Designing a minibinder against a Floricoccus IrrE N-terminal-like domain-containing protein

Target sequence: MDIKEKLKELGITIVYTYGIDAPGLYLPENSTIYINNNLIGVEVENAILHELGHYLNKHDLTSLSSSHLHFKQEAEADKYWINERVKEFLSLYENPPEYVDIYRFLNVYHIKNCYYDVAEELFKEYLTI

Starting binder: HRRLARRYKRELRPYLRRLHRIAKQIDSPFVRRHIDKAIVRIFVADNAPPRRVPRLYRSVMGFLRELFALIRRYRREERRRRGGGQ

In silico complex, binder last:
């Protein structure tokens, strides 16, 4: 998957800024994902995928949310992001691997270890065991 | 229209400094994300053509009122958690 081509197809603009603390922020009202200009390498794509997860899950980000809704929406966006990285990782193999080193996967994509269980669950969905 | 838009932009810009200062004091990703929304919305209004500024200004000010109420509530709850023994 080419992230840039997908964003163009969806009509989503990327703007790099120093004005935010978070890695990224999707604003639906102008169809723009703002990316923290301090991010480097794979972290840029991670932030884009996370915010795209908000878009594709149709999260309403225009108003203040409750804490519970916020955490639910972040988890859904994280699951989309990590799922895309799982698909990309598996596409590097000619044949489906029998086992995946989850910590190696997390390290390659700069994904925090707190996502270990999410990644493991997603790998189980693609690997018939 | 141009004069009114410049006045609104002048009123919004000081909030940027205030919001950046508050964000450094807040240890909640939930609250900080809403501060980031406010910051970006002010940037959008500041760069908008004059005819759009009054509507954007009203929308940003409405969001800021809700955000500052959230920040005050968060700080009150933090004092209770830290100062429960005081």

All structures and binding changes here were predicted by computation, and none was confirmed by measurement.

Round one made R33F and I39E in the binder, and for predicted binding the pair was harmful. The variant could not be placed reliably on the target. In the starting design, binder R33 formed salt bridges with target E51 and E74 and hydrogen bonded to the backbone of target G24, while binder I39 rested against target G19. Phenylalanine cannot make those polar links, and glutamate put a charge where a nonpolar side chain had packed, so either mutation could have been responsible.

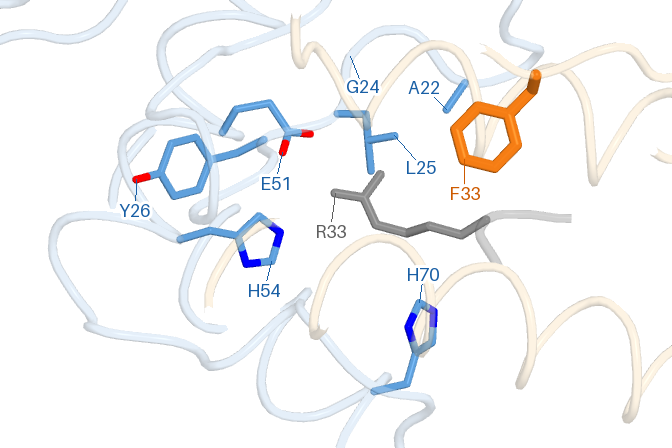
R33F, with the variant laid onto the earlier pose near target G24, E51 and H70, shows the old side chain in gray, the new one in orange and target residues in blue. Dashes in these pictures mark polar contacts in a single prediction; the text counts only contacts that most of the models share.

When round two made F30Y and K37Y in the starting design, predicted binding went up sharply. Binder Y30 kept the phenylalanine's packing on target S65, S66, S67 and H70, reached F71, and added hydrogen bonds to the target backbone. Binder Y37 retained the lysine's contacts with target L25 and L61 and extended to L27 and T62. Tyrosine offers both a broad ring and a polar tip, which plausibly suited these mixed surfaces, though the gain could not be divided between the mutations. This became the parent sequence, the best so far and the base for further mutations.

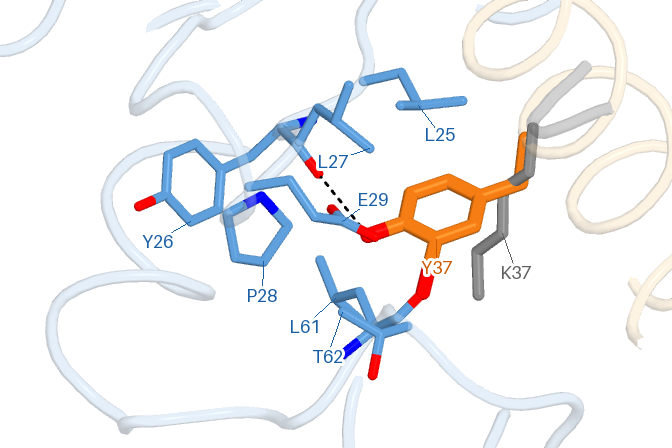
K37Y is shown with target L25, L27, L61 and T62.

After R32Q and E66R in round three, modelled affinity stood below that of the parent sequence. Binder R32 had formed a salt bridge with target D21, which the neutral glutamine only grazed. Binder position 66 hardly met target L64 with either side chain, so the lost charge pair was the likelier cause.

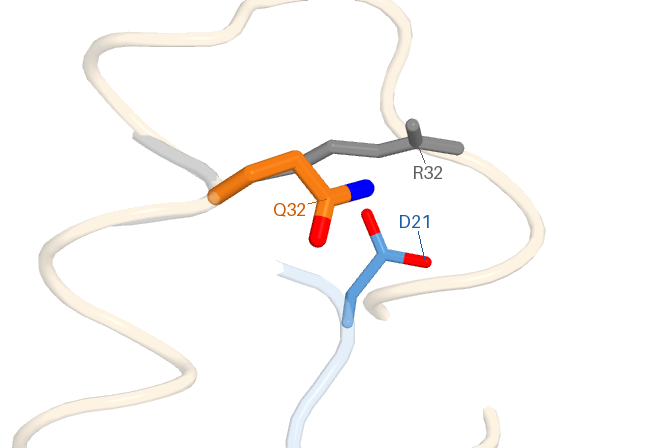
R32Q is shown beside target D21.

Once round four introduced R33M, V40W and E66L, the design became a much weaker binder in the prediction, with no dependable bound arrangement. Methionine gave up the arginine's salt bridges to target E51 and E74. Binder V40 had fitted against target L25 and Y34, where tryptophan may simply have been too large. With three mutations and no trustworthy structure, the cause remained open.

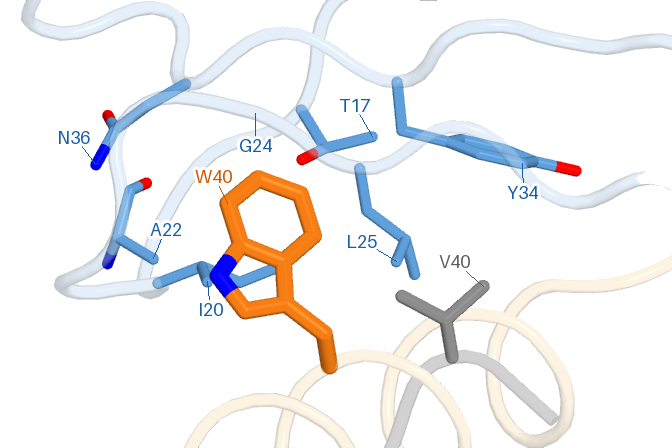
V40W is shown among target I20, L25 and Y34.

In round five, Y37K with E77A was detrimental to computed binding. The restored lysine kept the hydrogen bond to the backbone of target L61 and still lay on L25, but lost the ring's packing on L27, L61 and T62. Binder position 77 had no lasting target contact before or after. The reduced packing may have mattered in this setting, although an indirect effect of E77A could not be excluded.

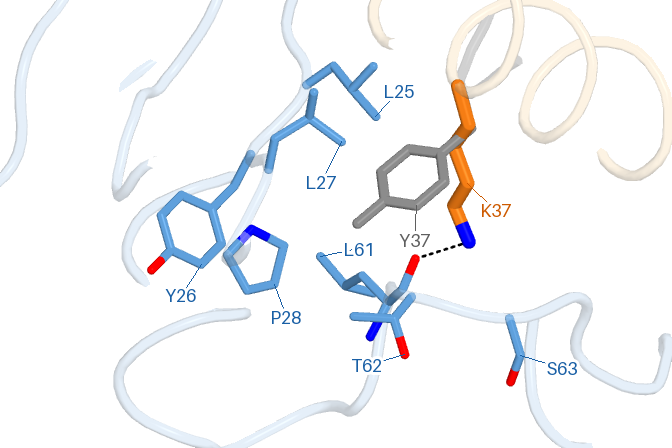
Y37K is shown with target L25, L27, L61 and T62.

With H20E, H34I, D36F and L67T in round six, predicted binding went down. Binder I34 still packed on target L64 but could not make the histidine's hydrogen bonds to S65. Binder F36 covered more of the target, yet gave up the aspartate's hydrogen bonds to the backbone of D21 and A22. Binder positions 20 and 67 had been only marginally in contact. The result suggested that extra nonpolar surface was a poor exchange for those hydrogen bonds.

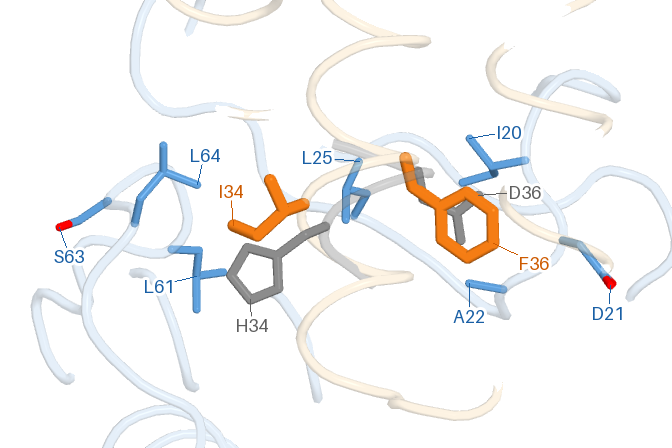
D36F and H34I are shown with target I20, D21, A22 and L64.

Round seven tried F63G and L70K, and expected affinity stood about level with that of the parent sequence, which was retained. Binder F63 had packed on target S63 and L64, and binder L70 on target L64. Neither replacement kept a steady contact, so this packing from the binder's third helix seemed to contribute little.

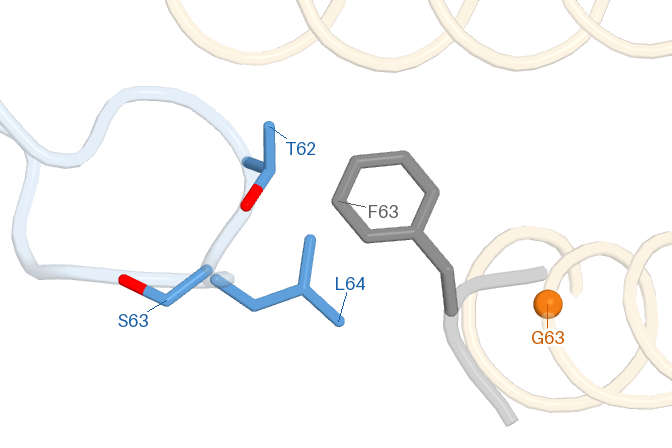
F63G is shown near target T62, S63 and L64.

Round eight introduced H20Q, H34V, Y37K and R51E, giving a weaker predicted binder. Binder Q20 gained a hydrogen bond to the backbone of target G19. However, valine at binder position 34 lost the hydrogen bonds to target S65, and the lysine again packed less widely than the tyrosine. Binder position 51 stayed off the interface. Any benefit from the new bond was apparently outweighed.

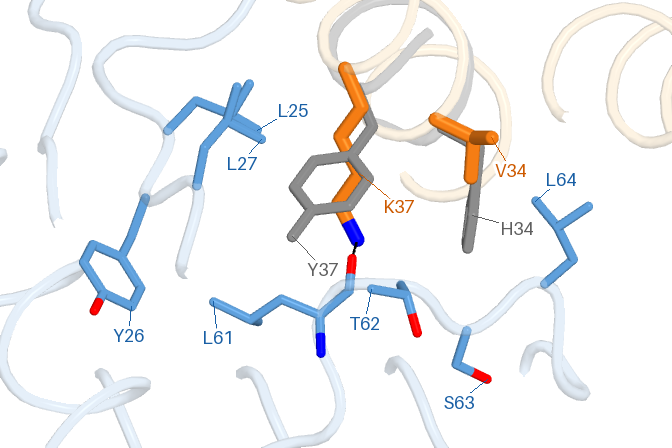
Y37K and H34V are shown with target L25, L27, L61 and L64.

For modelled binding, V44P and F63M in round nine were essentially inconsequential, and the parent sequence stayed. Binder V44 had only brushed target L27, N30 and Y34, and neither new residue held a target contact. Proline usually disturbs a helix, but was perhaps tolerated this late in the second helix. Once more, binder F63 appeared dispensable.

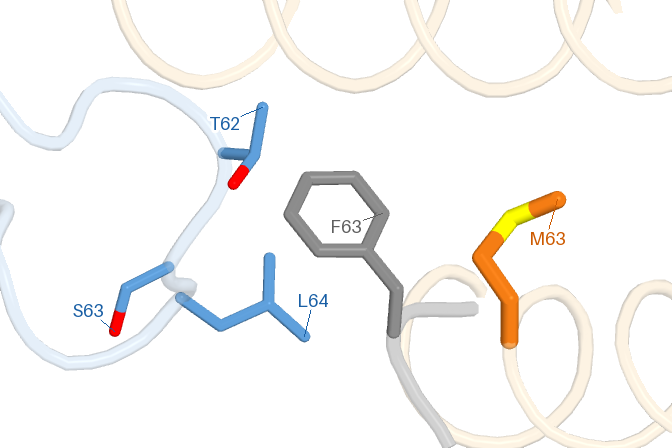
F63M is shown near target T62, S63 and L64.

When round ten made H20Q and F43N, predicted binding rose. Binder H20 had scarcely reached target G19, whereas the glutamine hydrogen bonded to its backbone. Binder F43 had made no steady target contact, and the asparagine lightly touched target T17. Binder R33 and D36 also gained packing on target L25. Amide side chains may suit this edge of the site, where target backbone is available for hydrogen bonding. Both mutations passed into the new parent sequence.

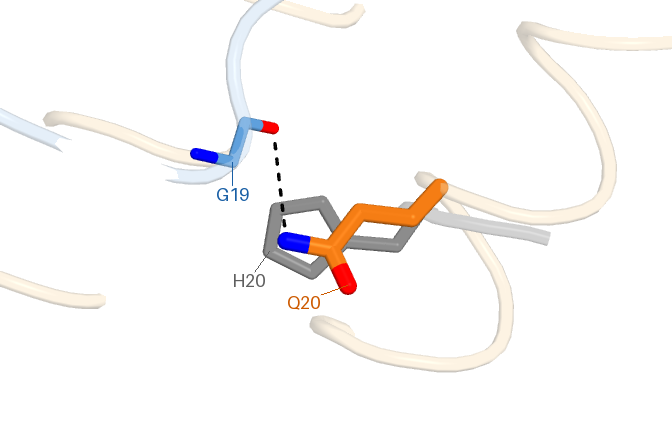
H20Q is shown beside target G19.

Following P29L, H34Y and L67Y in round eleven, computed affinity fell short of that of the parent sequence. Locally the changes looked reasonable: binder Y34 kept the histidine's links to target L64 and S65 and added S63, while binder Y67 bonded to the backbone of target T62. Binder position 29 still only skimmed target H70. Elsewhere, though, binder Q20 and R33 lost their backbone hydrogen bonds to the target, so the larger side chains may have shifted the fit.

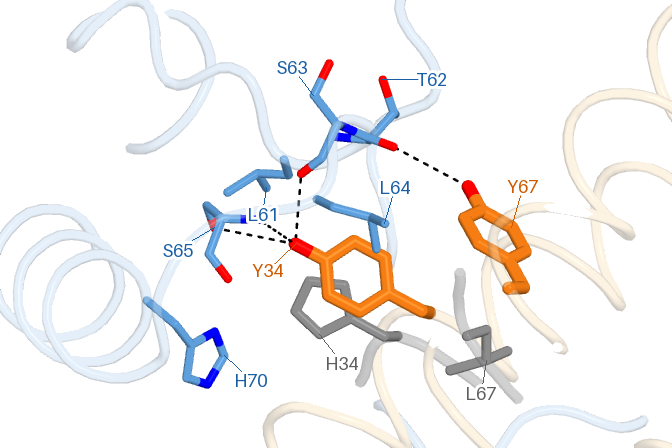
H34Y and L67Y are shown with target T62, S63, L64 and S65.

With Y30T and N43S introduced in round twelve, the design was predicted to be a weaker binder. Threonine still touched target S67 and H70, but lost the tyrosine's packing on S65, S66 and F71 and its hydrogen bond to the S65 backbone. Serine at binder position 43 no longer reached target T17. The loss at position 30 was much the larger, suggesting that this patch needs the reach of a ring.

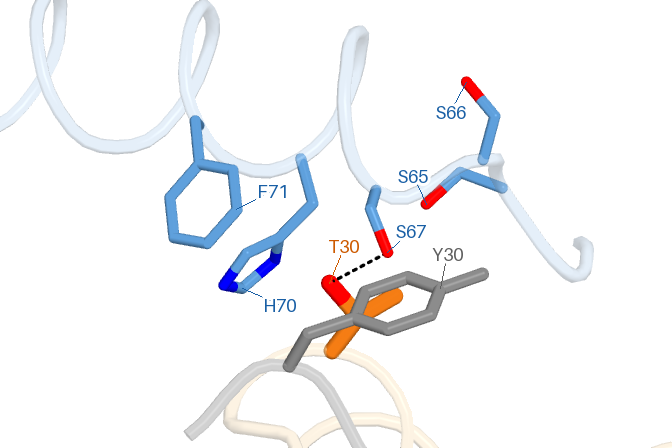
Y30T is shown with target S65, S66, S67, H70 and F71.

Round thirteen's D36E and E66D were harmful to predicted binding, although both preserved charge. Binder E36 kept the backbone hydrogen bonds to target D21 and A22, still sat near the like charge of D21, and lost packing on target L25. Binder D66 drew back from target L64. The salt bridge from binder R32 to target D21 and the bond from binder Q20 to target G19 also disappeared, so the longer glutamate may have unsettled its neighbours.

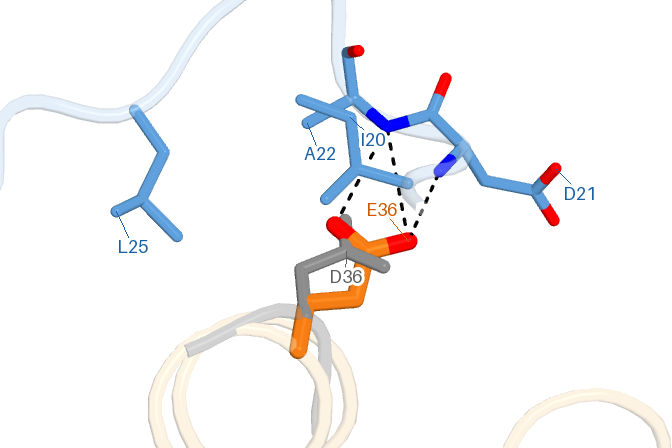
D36E is shown with target I20, D21, A22 and L25.

When round fourteen combined Y37K, S59A and E66G, modelled binding went up, and this became the parent sequence. In the preceding parent, binder Y37 had packed only on target L25 and L61 and bonded to the backbone of Y26. The lysine matched that packing and bonded to the backbones of target L61 and S63. Binder A59 made no steady contact, and G66 barely met target L64. Y37K had twice appeared in weaker variants, so its effect seemed to depend on the surrounding sequence, or its companions supplied the gain.

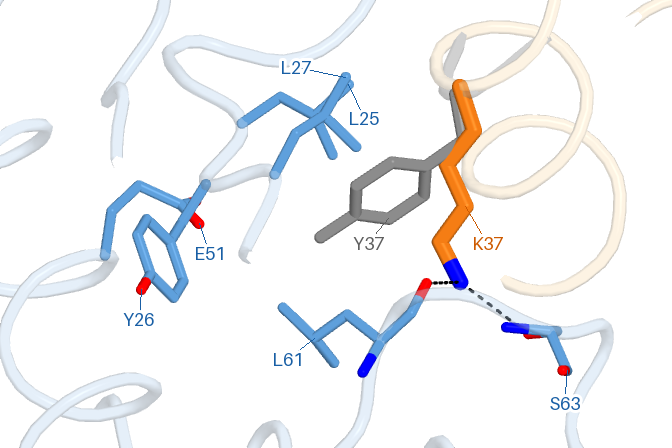
Y37K is shown with target L25, Y26, L61 and S63.

After Y30Q and R33E in round fifteen, expected affinity stood far below that of the parent sequence, and no convincing complex emerged. Glutamine removed the ring that had lain across target S65 to S67, H70 and F71. Glutamate reversed the charge that had faced target E51 and E74, probably turning attraction into repulsion. Either could have been costly.

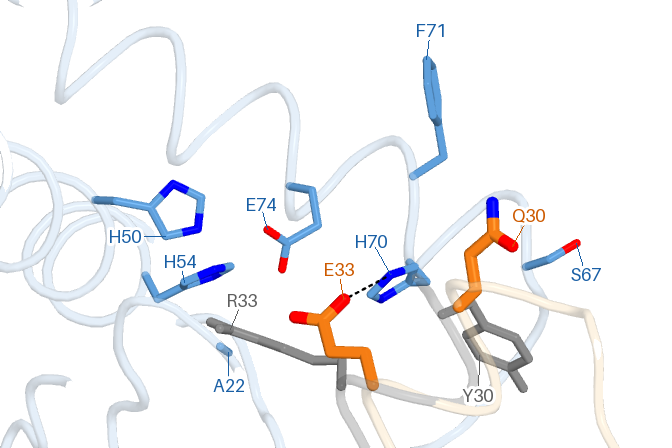
R33E and Y30Q are shown with target S67, H70, F71 and E74.

Once round sixteen introduced P14R, L16A, A23R and R33A, the design became a tighter predicted binder and the new parent sequence. Binder positions 14 and 16 stayed clear of the target. Where A23 had made no steady contact, R23 formed a salt bridge with target D21, packed on I20 and D21, and bonded to the backbone of G19. Binder N43 also gained hydrogen bonds to target T17 and Y18.

Meanwhile, binder A33 gave up the salt bridges to target E51 and E74, so these were not indispensable. The new arginine may have compensated, and a small neutral side chain may have fitted where bulky or acidic ones did not, but no mutation was tested alone.

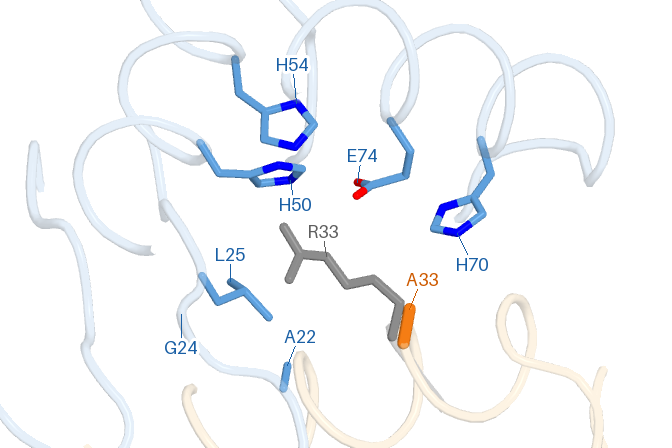
R33A is shown with target G24, L25, H70 and E74.

In round seventeen, R23K, K37I and L70I were severely harmful to predicted binding. Binder K23 kept the salt bridge to target D21 but lost the arginine's packing and its bond to G19. Binder I37 packed on target L25 and L61 without the hydrogen bond to the L61 backbone, and binder I70 settled against target L64. Binder N43 also lost its hydrogen bonds. Charge and nonpolar packing apparently could not replace these polar links.

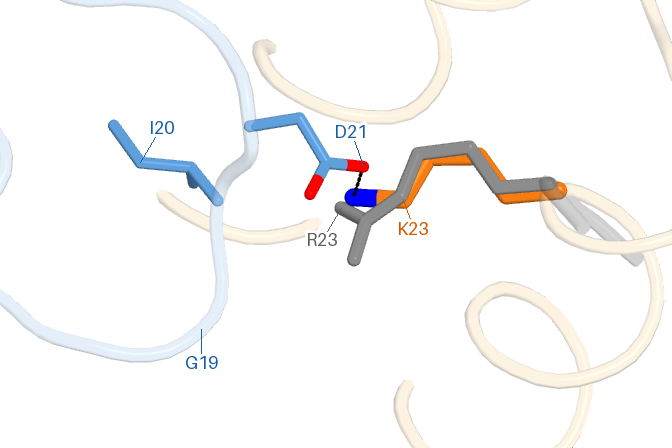
R23K is shown with target G19, I20 and D21.

The best design overall was therefore the one from round sixteen, with a confidently modelled interface and far better predicted binding than the start. It carried P14R, L16A, H20Q, A23R, F30Y, R33A, F43N, S59A and E66G, with position 37 back at lysine.

Final binder: HRRLARRYKRELRRYARRLQRIRKQIDSPYVRAHIDKAIVRINVADNAPPRRVPRLYRAVMGFLRGLFALIRRYRREERRRRGGGQ

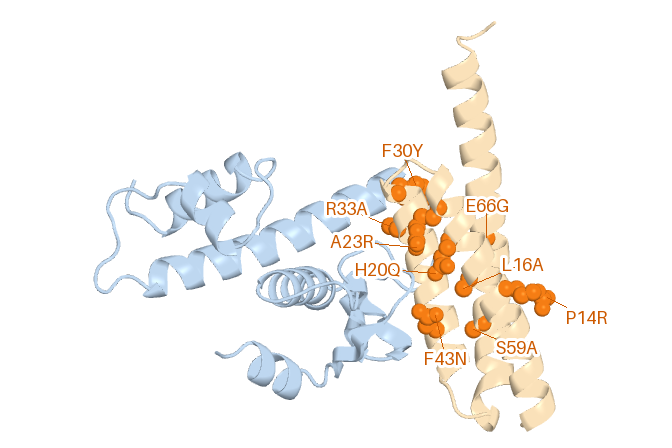
The whole final complex shows the target in pale blue, the binder in pale orange and the side chains that differ from the start as orange spheres.

Taken together, the predictions favored a binder that combines packing with hydrogen bonds to the target's loops, though these preferences were inferred from mutations made in groups. Along target T17 to A22, they favored arginines at binder positions 23 and 32 to pair with D21, amides at 20 and 43, and the short aspartate at 36 to bond with the backbone. Along target L61 to F71, they favored tyrosine at binder position 30, histidine at 34, and a side chain at 37 that both packs and hydrogen bonds, either lysine or tyrosine depending on context. Binder I39 and V40 supplied compact nonpolar packing, and binder R41 paired with target E29, although it was never varied.

Binder position 33 accepted arginine or, alongside R23, alanine, while the third helix's packing at 63 and 70 seemed to matter little. The predictions argued against bulky nonpolar or acidic residues at 33, a large ring at 40, losing the ring at 30, shortening R23 to lysine, and trading the hydrogen bonding side chains at 34, 36 or 37 for purely nonpolar ones.